Side-chain swaps in an antibody Fv against a DUF3805 domain-containing protein

The target was a DUF3805 domain-containing protein from a Gammaproteobacteria bacterium: MKTFESNTWSINLPDDWDEEHDDEGVTLFNPHGSGALEISAVERDEVVDDGFLEFMAAEHLEAGAEPSEVEFGDFEGLEFGYGGDDDNYWREWYLRADNLMLYITYHCPLADEGGEDDEVDAILETLTLL

The starting Fv, numbered sequentially along its heavy (HC) and light (LC) chains, was: VH: QVQLQHSGGGLEQPGGSLRISCAASGFIYGPYSSSWVRQAPGKGLQWVSTISTLTGDEHYADSVRGRFTVSRDTSKNMVYLQMNSLRVEDTALYYCVKSRPRITFWGQGTLVTVSS VL: DIQMTQSPATLSVSPGETVTLSCRASQSISKNLAWYRHKAGQAPMILVSGASTRASGAPARFSGSGYGTEFTLTITSLQSEDFAVYYCLQYLKSPRTFGQGTKVEVK

Modelled complex:
Amino acid sequence: MKTFESNTWSINLPDDWDEEHDDEGVTLFNPHGSGALEISAVERDEVVDDGFLEFMAAEHLEAGAEPSEVEFGDFEGLEFGYGGDDDNYWREWYLRADNLMLYITYHCPLADEGGEDDEVDAILETLTLL
Amino acid sequence: QVQLQHSGGGLEQPGGSLRISCAASGFIYGPYSSSWVRQAPGKGLQWVSTISTLTGDEHYADSVRGRFTVSRDTSKNMVYLQMNSLRVEDTALYYCVKSRPRITFWGQGTLVTVSS
Amino acid sequence: DIQMTQSPATLSVSPGETVTLSCRASQSISKNLAWYRHKAGQAPMILVSGASTRASGAPARFSGSGYGTEFTLTITSLQSEDFAVYYCLQYLKSPRTFGQGTKVEVK
């Protein structure tokens, strides 16, 4: 396991996972795997509450999606999972700790659905507020 | 099946304004960032603008900053490009692009012509 | 802005050949490089992202490599649909910028 640190949060990765920054955020992935985990952060002037998470997830909630309530390390919030007409399997998270919200996505080809889920969950359980 | 349908476009005079739009279908929800890419006659591709999925932050090529505005309506799966203070060099085929790190979808493009 | 320079400008080749296209960045872009194929009358198609990761739906004959400022796209056993213009794109820093393109045409 190795640690990836941002200014406000950190996460542990298997040694064979890699990272890529771009103008949208950070992408974490196994080069020999099938999917990608993408993390973006929003830092607020006030504590992020469940109302703010629901506001950010409004598109899903208004469409009738039923989230799971989850905890991952120092963070807690909402998870949505779905297979799309785009032939991808998606998991999305809206997580909070203090004044920080993390928006996290995982996607892979729909044919590979579930193959990396346990590893992704183990990785997310190491999320730490800095 | 994912499809990006363009609307708007056409002829305008220099200094004028035009709004082009892109409707997405086949996406369950909108995890994709939305961008506009253009190709002027006889030229290569140019990335024009992007609106970030999470923050709604807007990014622009230097040549259009201050004149063009990208926006979206996520409830309707629509992306817009408002083009003000048009110049002849803005004449191009404009593509709507939806993307994530390993997947990208492109619309068919809509033509914008700016001439006097 | 980061300048992307492609070479050659034009490449004349026969079907079935293997070709290599080059792309150079004016400053390091790490591995934040994508390759596109653009056939006349069609929307561009992404082939590679992350310098070497083949995009979903891209044929196996396409492979990319490179890091920093120097990148290549290799096409083995060219097919008829591969006679097109190819673009590299950096996406490390805004604004994203394309190279000027390499036209691959039939000899």

Every statement about binding here rests on computed assessments of predicted structures, with nothing measured.

1. The first swap, HC R102->H, left predicted affinity about the same. The arginine had only grazed target F29 and H107 (residues without HC or LC are the target's from here on). In a shifted pose, the histidine hydrogen-bonded to Y82 and lay against W90, but HC Y29 lost H60 and A63, so gains and losses may have cancelled. The starting design remained the running best.

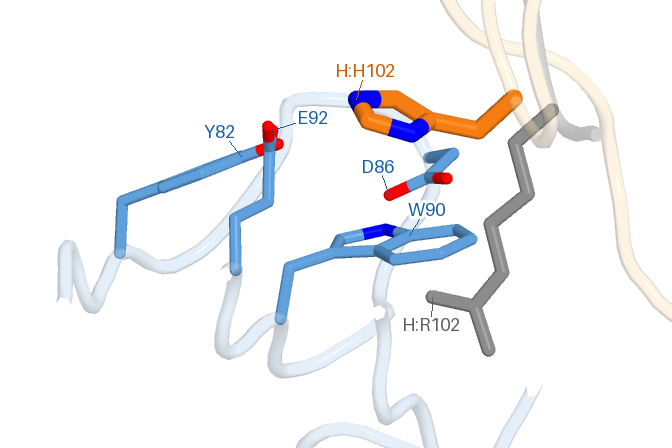
HC R102->H near target Y82 and W90, with the old binder laid onto the new pose, the old side chain gray, the new one orange and target residues blue. The close-ups each come from a single predicted structure, whose polar contacts are dashed; a bond that most other predictions lack is treated as absent in the text.

2. With HC R100->G and HC P101->D, predicted affinity fell sharply. The arginine had formed a salt bridge with E38, hydrogen-bonded to T105 and leaned on W90, while the proline rested on T27 and E38. The variant could not be placed reliably on the target. Removing a cation and adding a carboxylate beside E38 was plausibly unfavorable, though neither swap was tested alone.

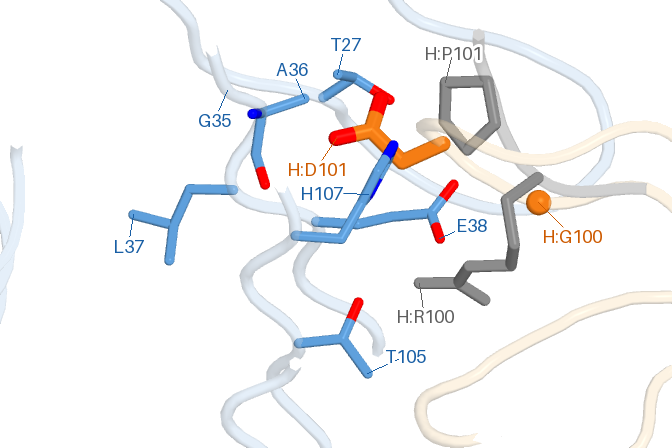
HC R100->G and HC P101->D, laid onto the earlier pose near target T27, E38 and T105.

3. HC L54->D was predicted to be severely damaging. The leucine had covered S40, V42, M56 and Y103, and with aspartate no dependable pose emerged. This largely nonpolar patch probably offered a charged group little in return for shedding its water.

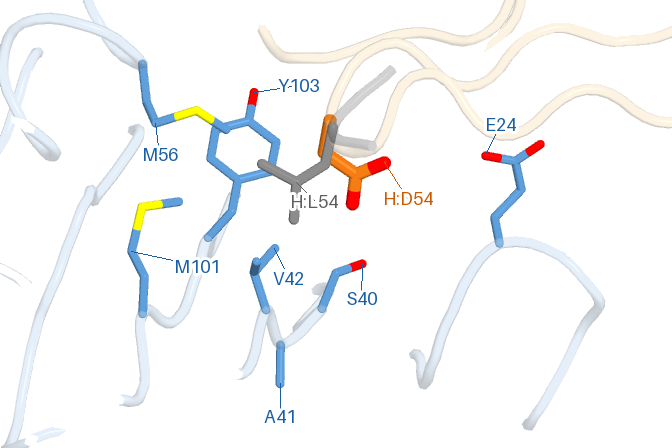
HC L54->D, laid onto the earlier pose among target S40, V42, M56 and Y103.

4. Pairing HC R102->W with LC K31->R raised predicted affinity and gave a new running best. Where the HC arginine had made little contact, the indole lay across T27, F29 and A36 and hydrogen-bonded to E20. LC R31 kept the lysine's salt bridge with D18, although LC R96 lost its own with D23. The tryptophan's new packing looked the likelier source of the gain, but the swaps were not separated.

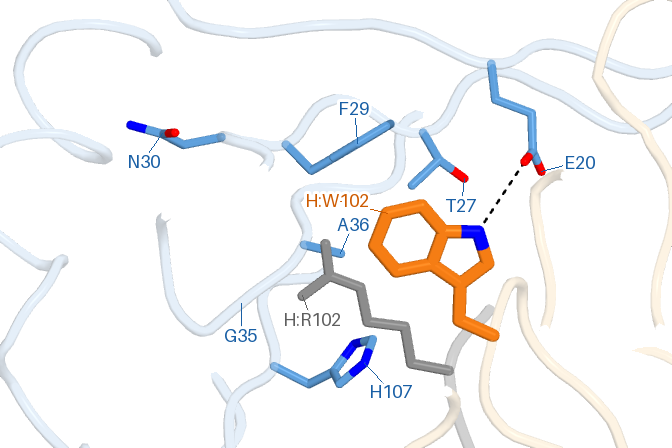
HC R102->W with target E20, T27, F29 and A36.

5. The variant combining HC I28->P, HC P31->L and HC P101->S outperformed the running best in silico and replaced it. HC P28 settled against Y82, G84 and W90, where the isoleucine had by then only brushed E59. HC L31 extended the proline's contact with Y103 to M56 and Y94 and added a backbone hydrogen bond to Y103. HC S101 stayed against E38 and hydrogen-bonded to T27. Fuller packing and new polar contacts may both have helped.

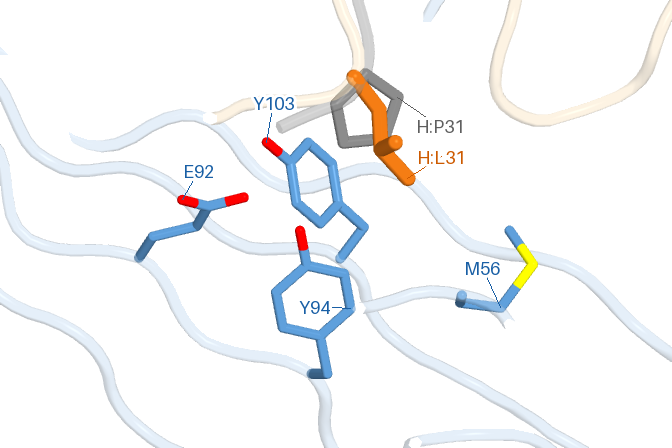
HC P31->L with target M56, Y94 and Y103.

6. LC Y91->K was expected to enhance affinity and was carried forward. The tyrosine's contacts with E20 gave way to a backbone-to-backbone hydrogen bond with D23, while LC N32 picked up E20 and LC R31 reached the E19 backbone. The lysine formed no salt bridge, so the benefit may have come from these rearrangements or from general attraction to an acidic stretch.

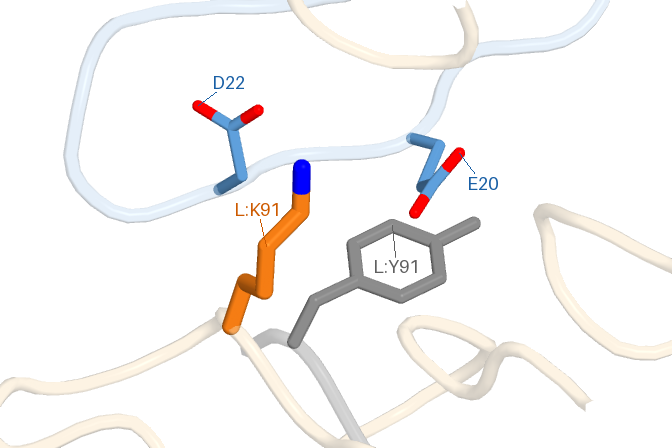
LC Y91->K beside target E20 and D22.

7. After HC P28->M, HC L31->N and HC T55->S, predicted affinity decreased. HC position 28 made only glancing contact before and after. The asparagine held on to Y103 but traded the leucine's packing on M56 and Y94 for a hydrogen bond to Y94, and the serine scarcely reached V42, on which threonine had rested. Thinner nonpolar contact was one possible cause.

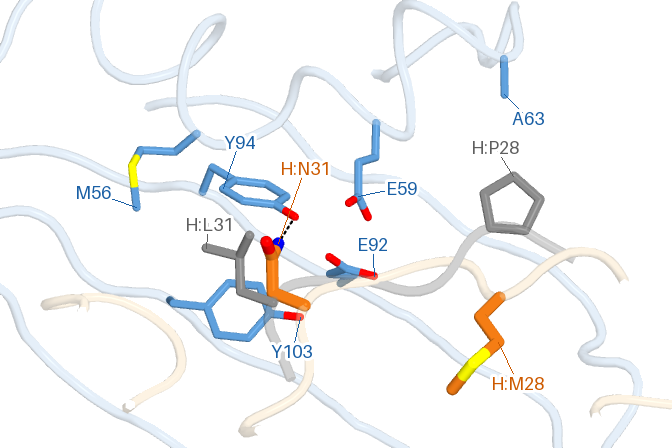
HC L31->N and HC P28->M with target M56, E59, Y94 and Y103.

8. Together, HC R100->K, HC F105->L and LC R31->G underperformed badly in silico. The lysine formed a salt bridge with E38 but lacked the arginine's hydrogen bonds to S40, T105 and the backbones of E38 and Y103, a network better suited to a branched guanidinium. The leucine lost the phenylalanine's contact with D86, and the glycine gave up the D18 salt bridge. Any of these losses could have mattered.

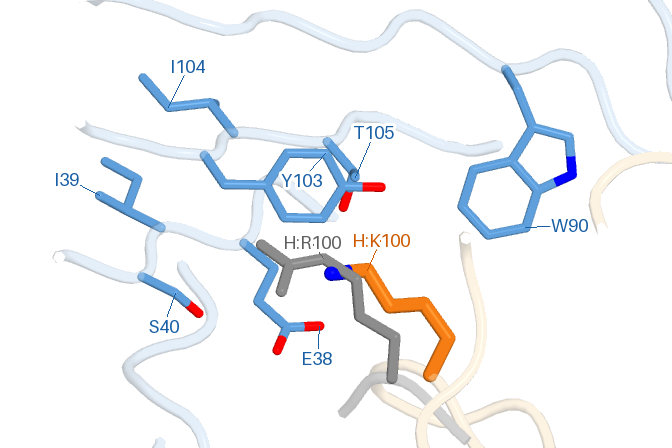
HC R100->K among target E38, S40, W90, Y103 and T105.

9. HC L54->N, HC W102->E and LC S56->D were expected to reduce affinity greatly. The asparagine kept only Y103 of the leucine's partners, and the glutamate exchanged the indole's contacts with E20, T27, F29 and A36 for a hydrogen bond to H107. LC position 56 had no stable contact either way. Stripping two hydrophobic contacts while adding negative charge against an acidic target probably explained the drop.

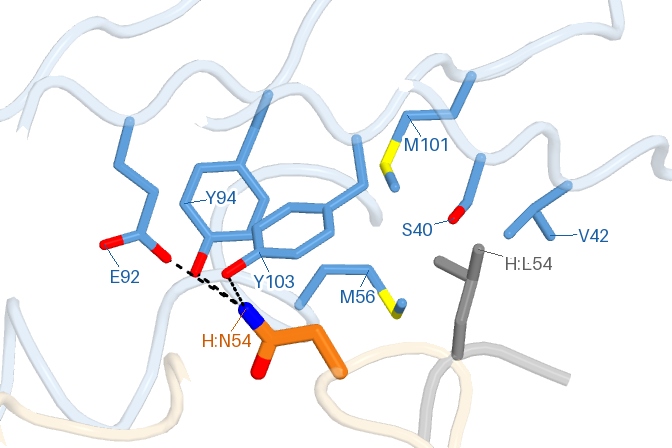
HC L54->N with target S40, V42 and Y103.

10. With HC S52->N, HC I103->V and LC N32->S, predicted affinity increased, and this variant became the running best. HC position 52 still only skimmed E24, and valine sat on W90 and H107 as isoleucine had. LC S32 kept the hydrogen bond to the H21 backbone but dropped the one to E20. The contacts offered no clear explanation for the gain.

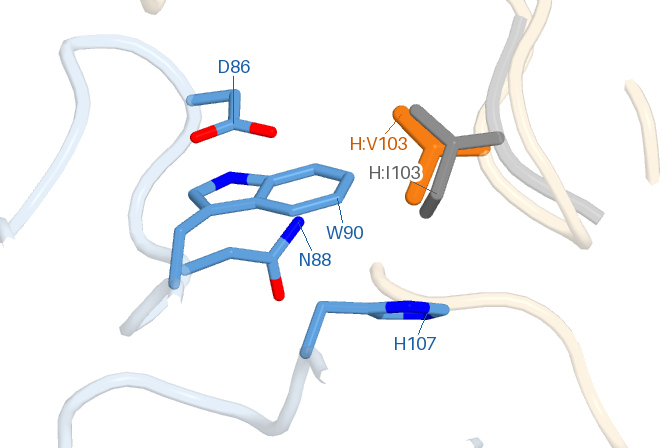
HC I103->V beside target W90 and H107.

11. The swaps HC S101->K and HC W102->Y were predicted to be strongly damaging. The lysine gained salt bridges with E20 and D22 but lost the serine's side-chain hydrogen bond to E38, and neighboring HC R100 also lost contacts there. The tyrosine retained E20 and T27 and reached H107, yet left F29 and A36. Extra ion pairs apparently could not offset the poorer fit.

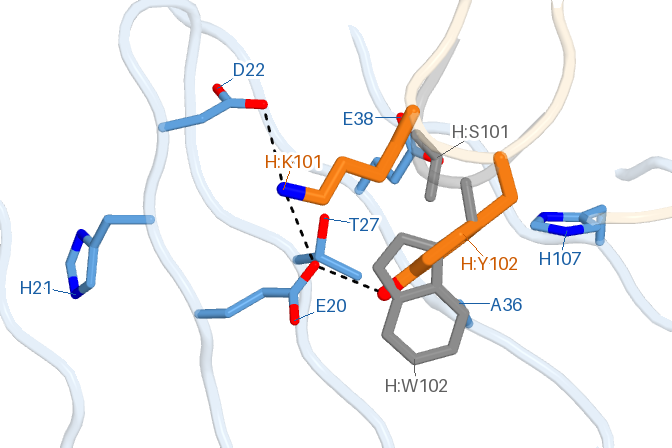
HC S101->K and HC W102->Y with target E20, D22, T27 and E38.

12. HC L54->M was predicted to be tolerated, with no real change, so the running best kept leucine. Methionine covered S40, V42 and Y103 as before, with A41 and M56 in place of M101. Set beside the aspartate result, this suggested that nonpolar character mattered more here than exact shape.

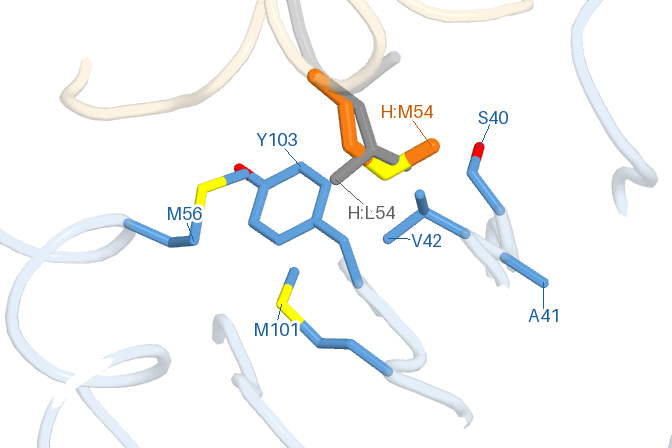
HC L54->M among target S40, V42, M56, M101 and Y103.

13. When HC N52->Y was combined with LC R31->F, predicted affinity fell steeply. The pose shifted: HC position 52 moved from the vicinity of E24 to bond with E62, and the phenylalanine lay on G51, F52 and F55. The arginine's salt bridge with D18 and hydrogen bond to the E19 backbone were gone, which may have removed an anchor for the light chain.

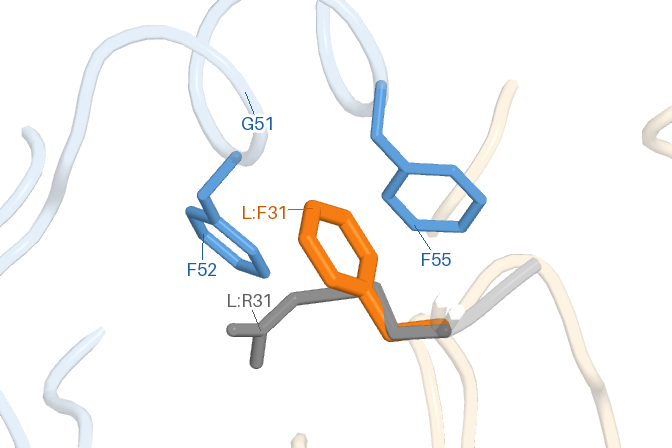
LC R31->F near target G51, F52 and F55, with the old binder laid onto the new pose.

14. A variant carrying HC Y32->Q, HC L54->K and LC S32->Y underperformed by a wide margin in silico. The lysine left S40, V42 and M101 to pair with E59. The glutamine, replacing a tyrosine that hardly met W90, rested on Y103, while HC L31 lost its backbone hydrogen bond there. LC Y32 bonded to E19 instead of the H21 backbone. Uncovering the V42 patch was a plausible contributor, though not an isolated one.

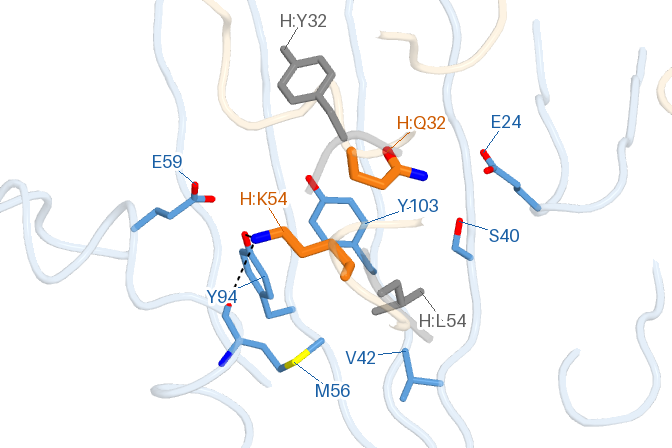
HC L54->K and HC Y32->Q with target V42, E59, Y94 and Y103.

15. HC D57->E made essentially no difference to predicted affinity and was not kept. Neither carboxylate had a lasting contact with the target, so the extra methylene presumably had nothing to act on.

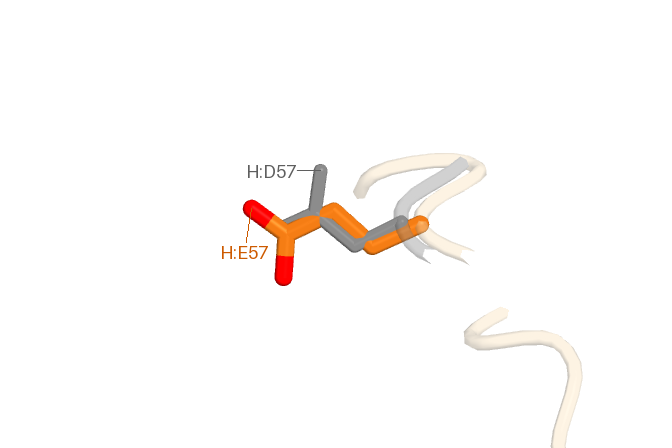
HC D57->E, with no target residue close enough to be drawn.

16. With HC G30->D, HC T55->H and LC R96->K, predicted affinity decreased markedly. The aspartate made a backbone hydrogen bond to E59 but put an acid where glycine had sat close to E59 and E92. The histidine stayed on V42 like the threonine, whereas the lysine lost the arginine's salt bridge with D23. Charge repulsion and the missing ion pair may both have counted.

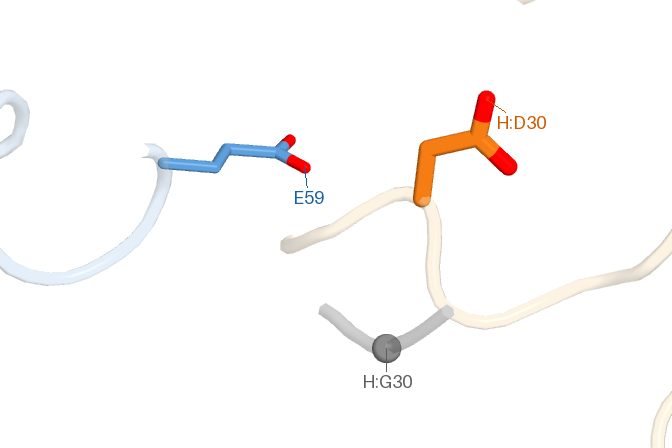
HC G30->D beside target E59, with the old binder laid onto the new pose.

The best design overall was variant 10, which included the swaps of variants 4, 5 and 6. It far outperformed the start in silico and had a confidently predicted interface.

Its sequence was: VH: QVQLQHSGGGLEQPGGSLRISCAASGFPYGLYSSSWVRQAPGKGLQWVSTINTLTGDEHYADSVRGRFTVSRDTSKNMVYLQMNSLRVEDTALYYCVKSRSWVTFWGQGTLVTVSS VL: DIQMTQSPATLSVSPGETVTLSCRASQSISRSLAWYRHKAGQAPMILVSGASTRASGAPARFSGSGYGTEFTLTITSLQSEDFAVYYCLQKLKSPRTFGQGTKVEVK

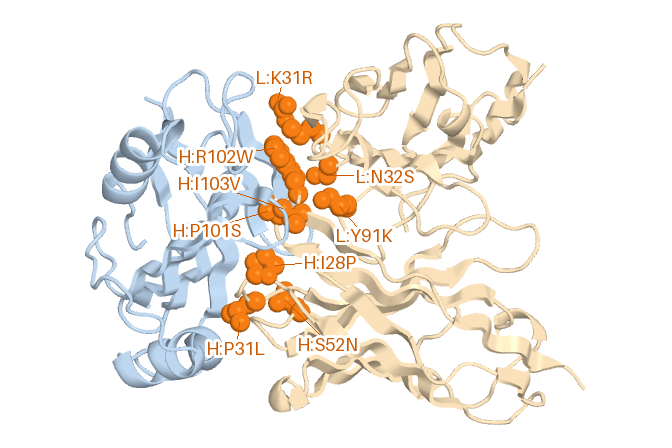
The final complex, with the target pale blue, the binder pale orange and side chains that differ from the start as orange spheres.

The predictions favored a binder that covered this target's nonpolar patches and offered well-placed donors to its acidic residues. At the center, that meant arginine at HC 100 bonding around E38, S40 and T105, a small residue such as serine at HC 101, and tryptophan at HC 102 over T27, F29 and A36. Nonpolar side chains suited the neighboring surface: leucine or methionine at HC 54 on V42 and Y103, leucine at HC 31 on Y94 and Y103, and valine at HC 103 on W90. Along the acidic stretch from D18 to D23, the favored light chain carried LC R31, LC K91 and LC R96.

The predictions disfavored polar or charged residues at HC 54, new acids near target carboxylates, and replacing the interface arginines. Added salt bridges did not rescue variants that gave up packing. Of these preferences, only those at HC 54 and LC 91 rested on single swaps, and the others were inferred from swaps made together.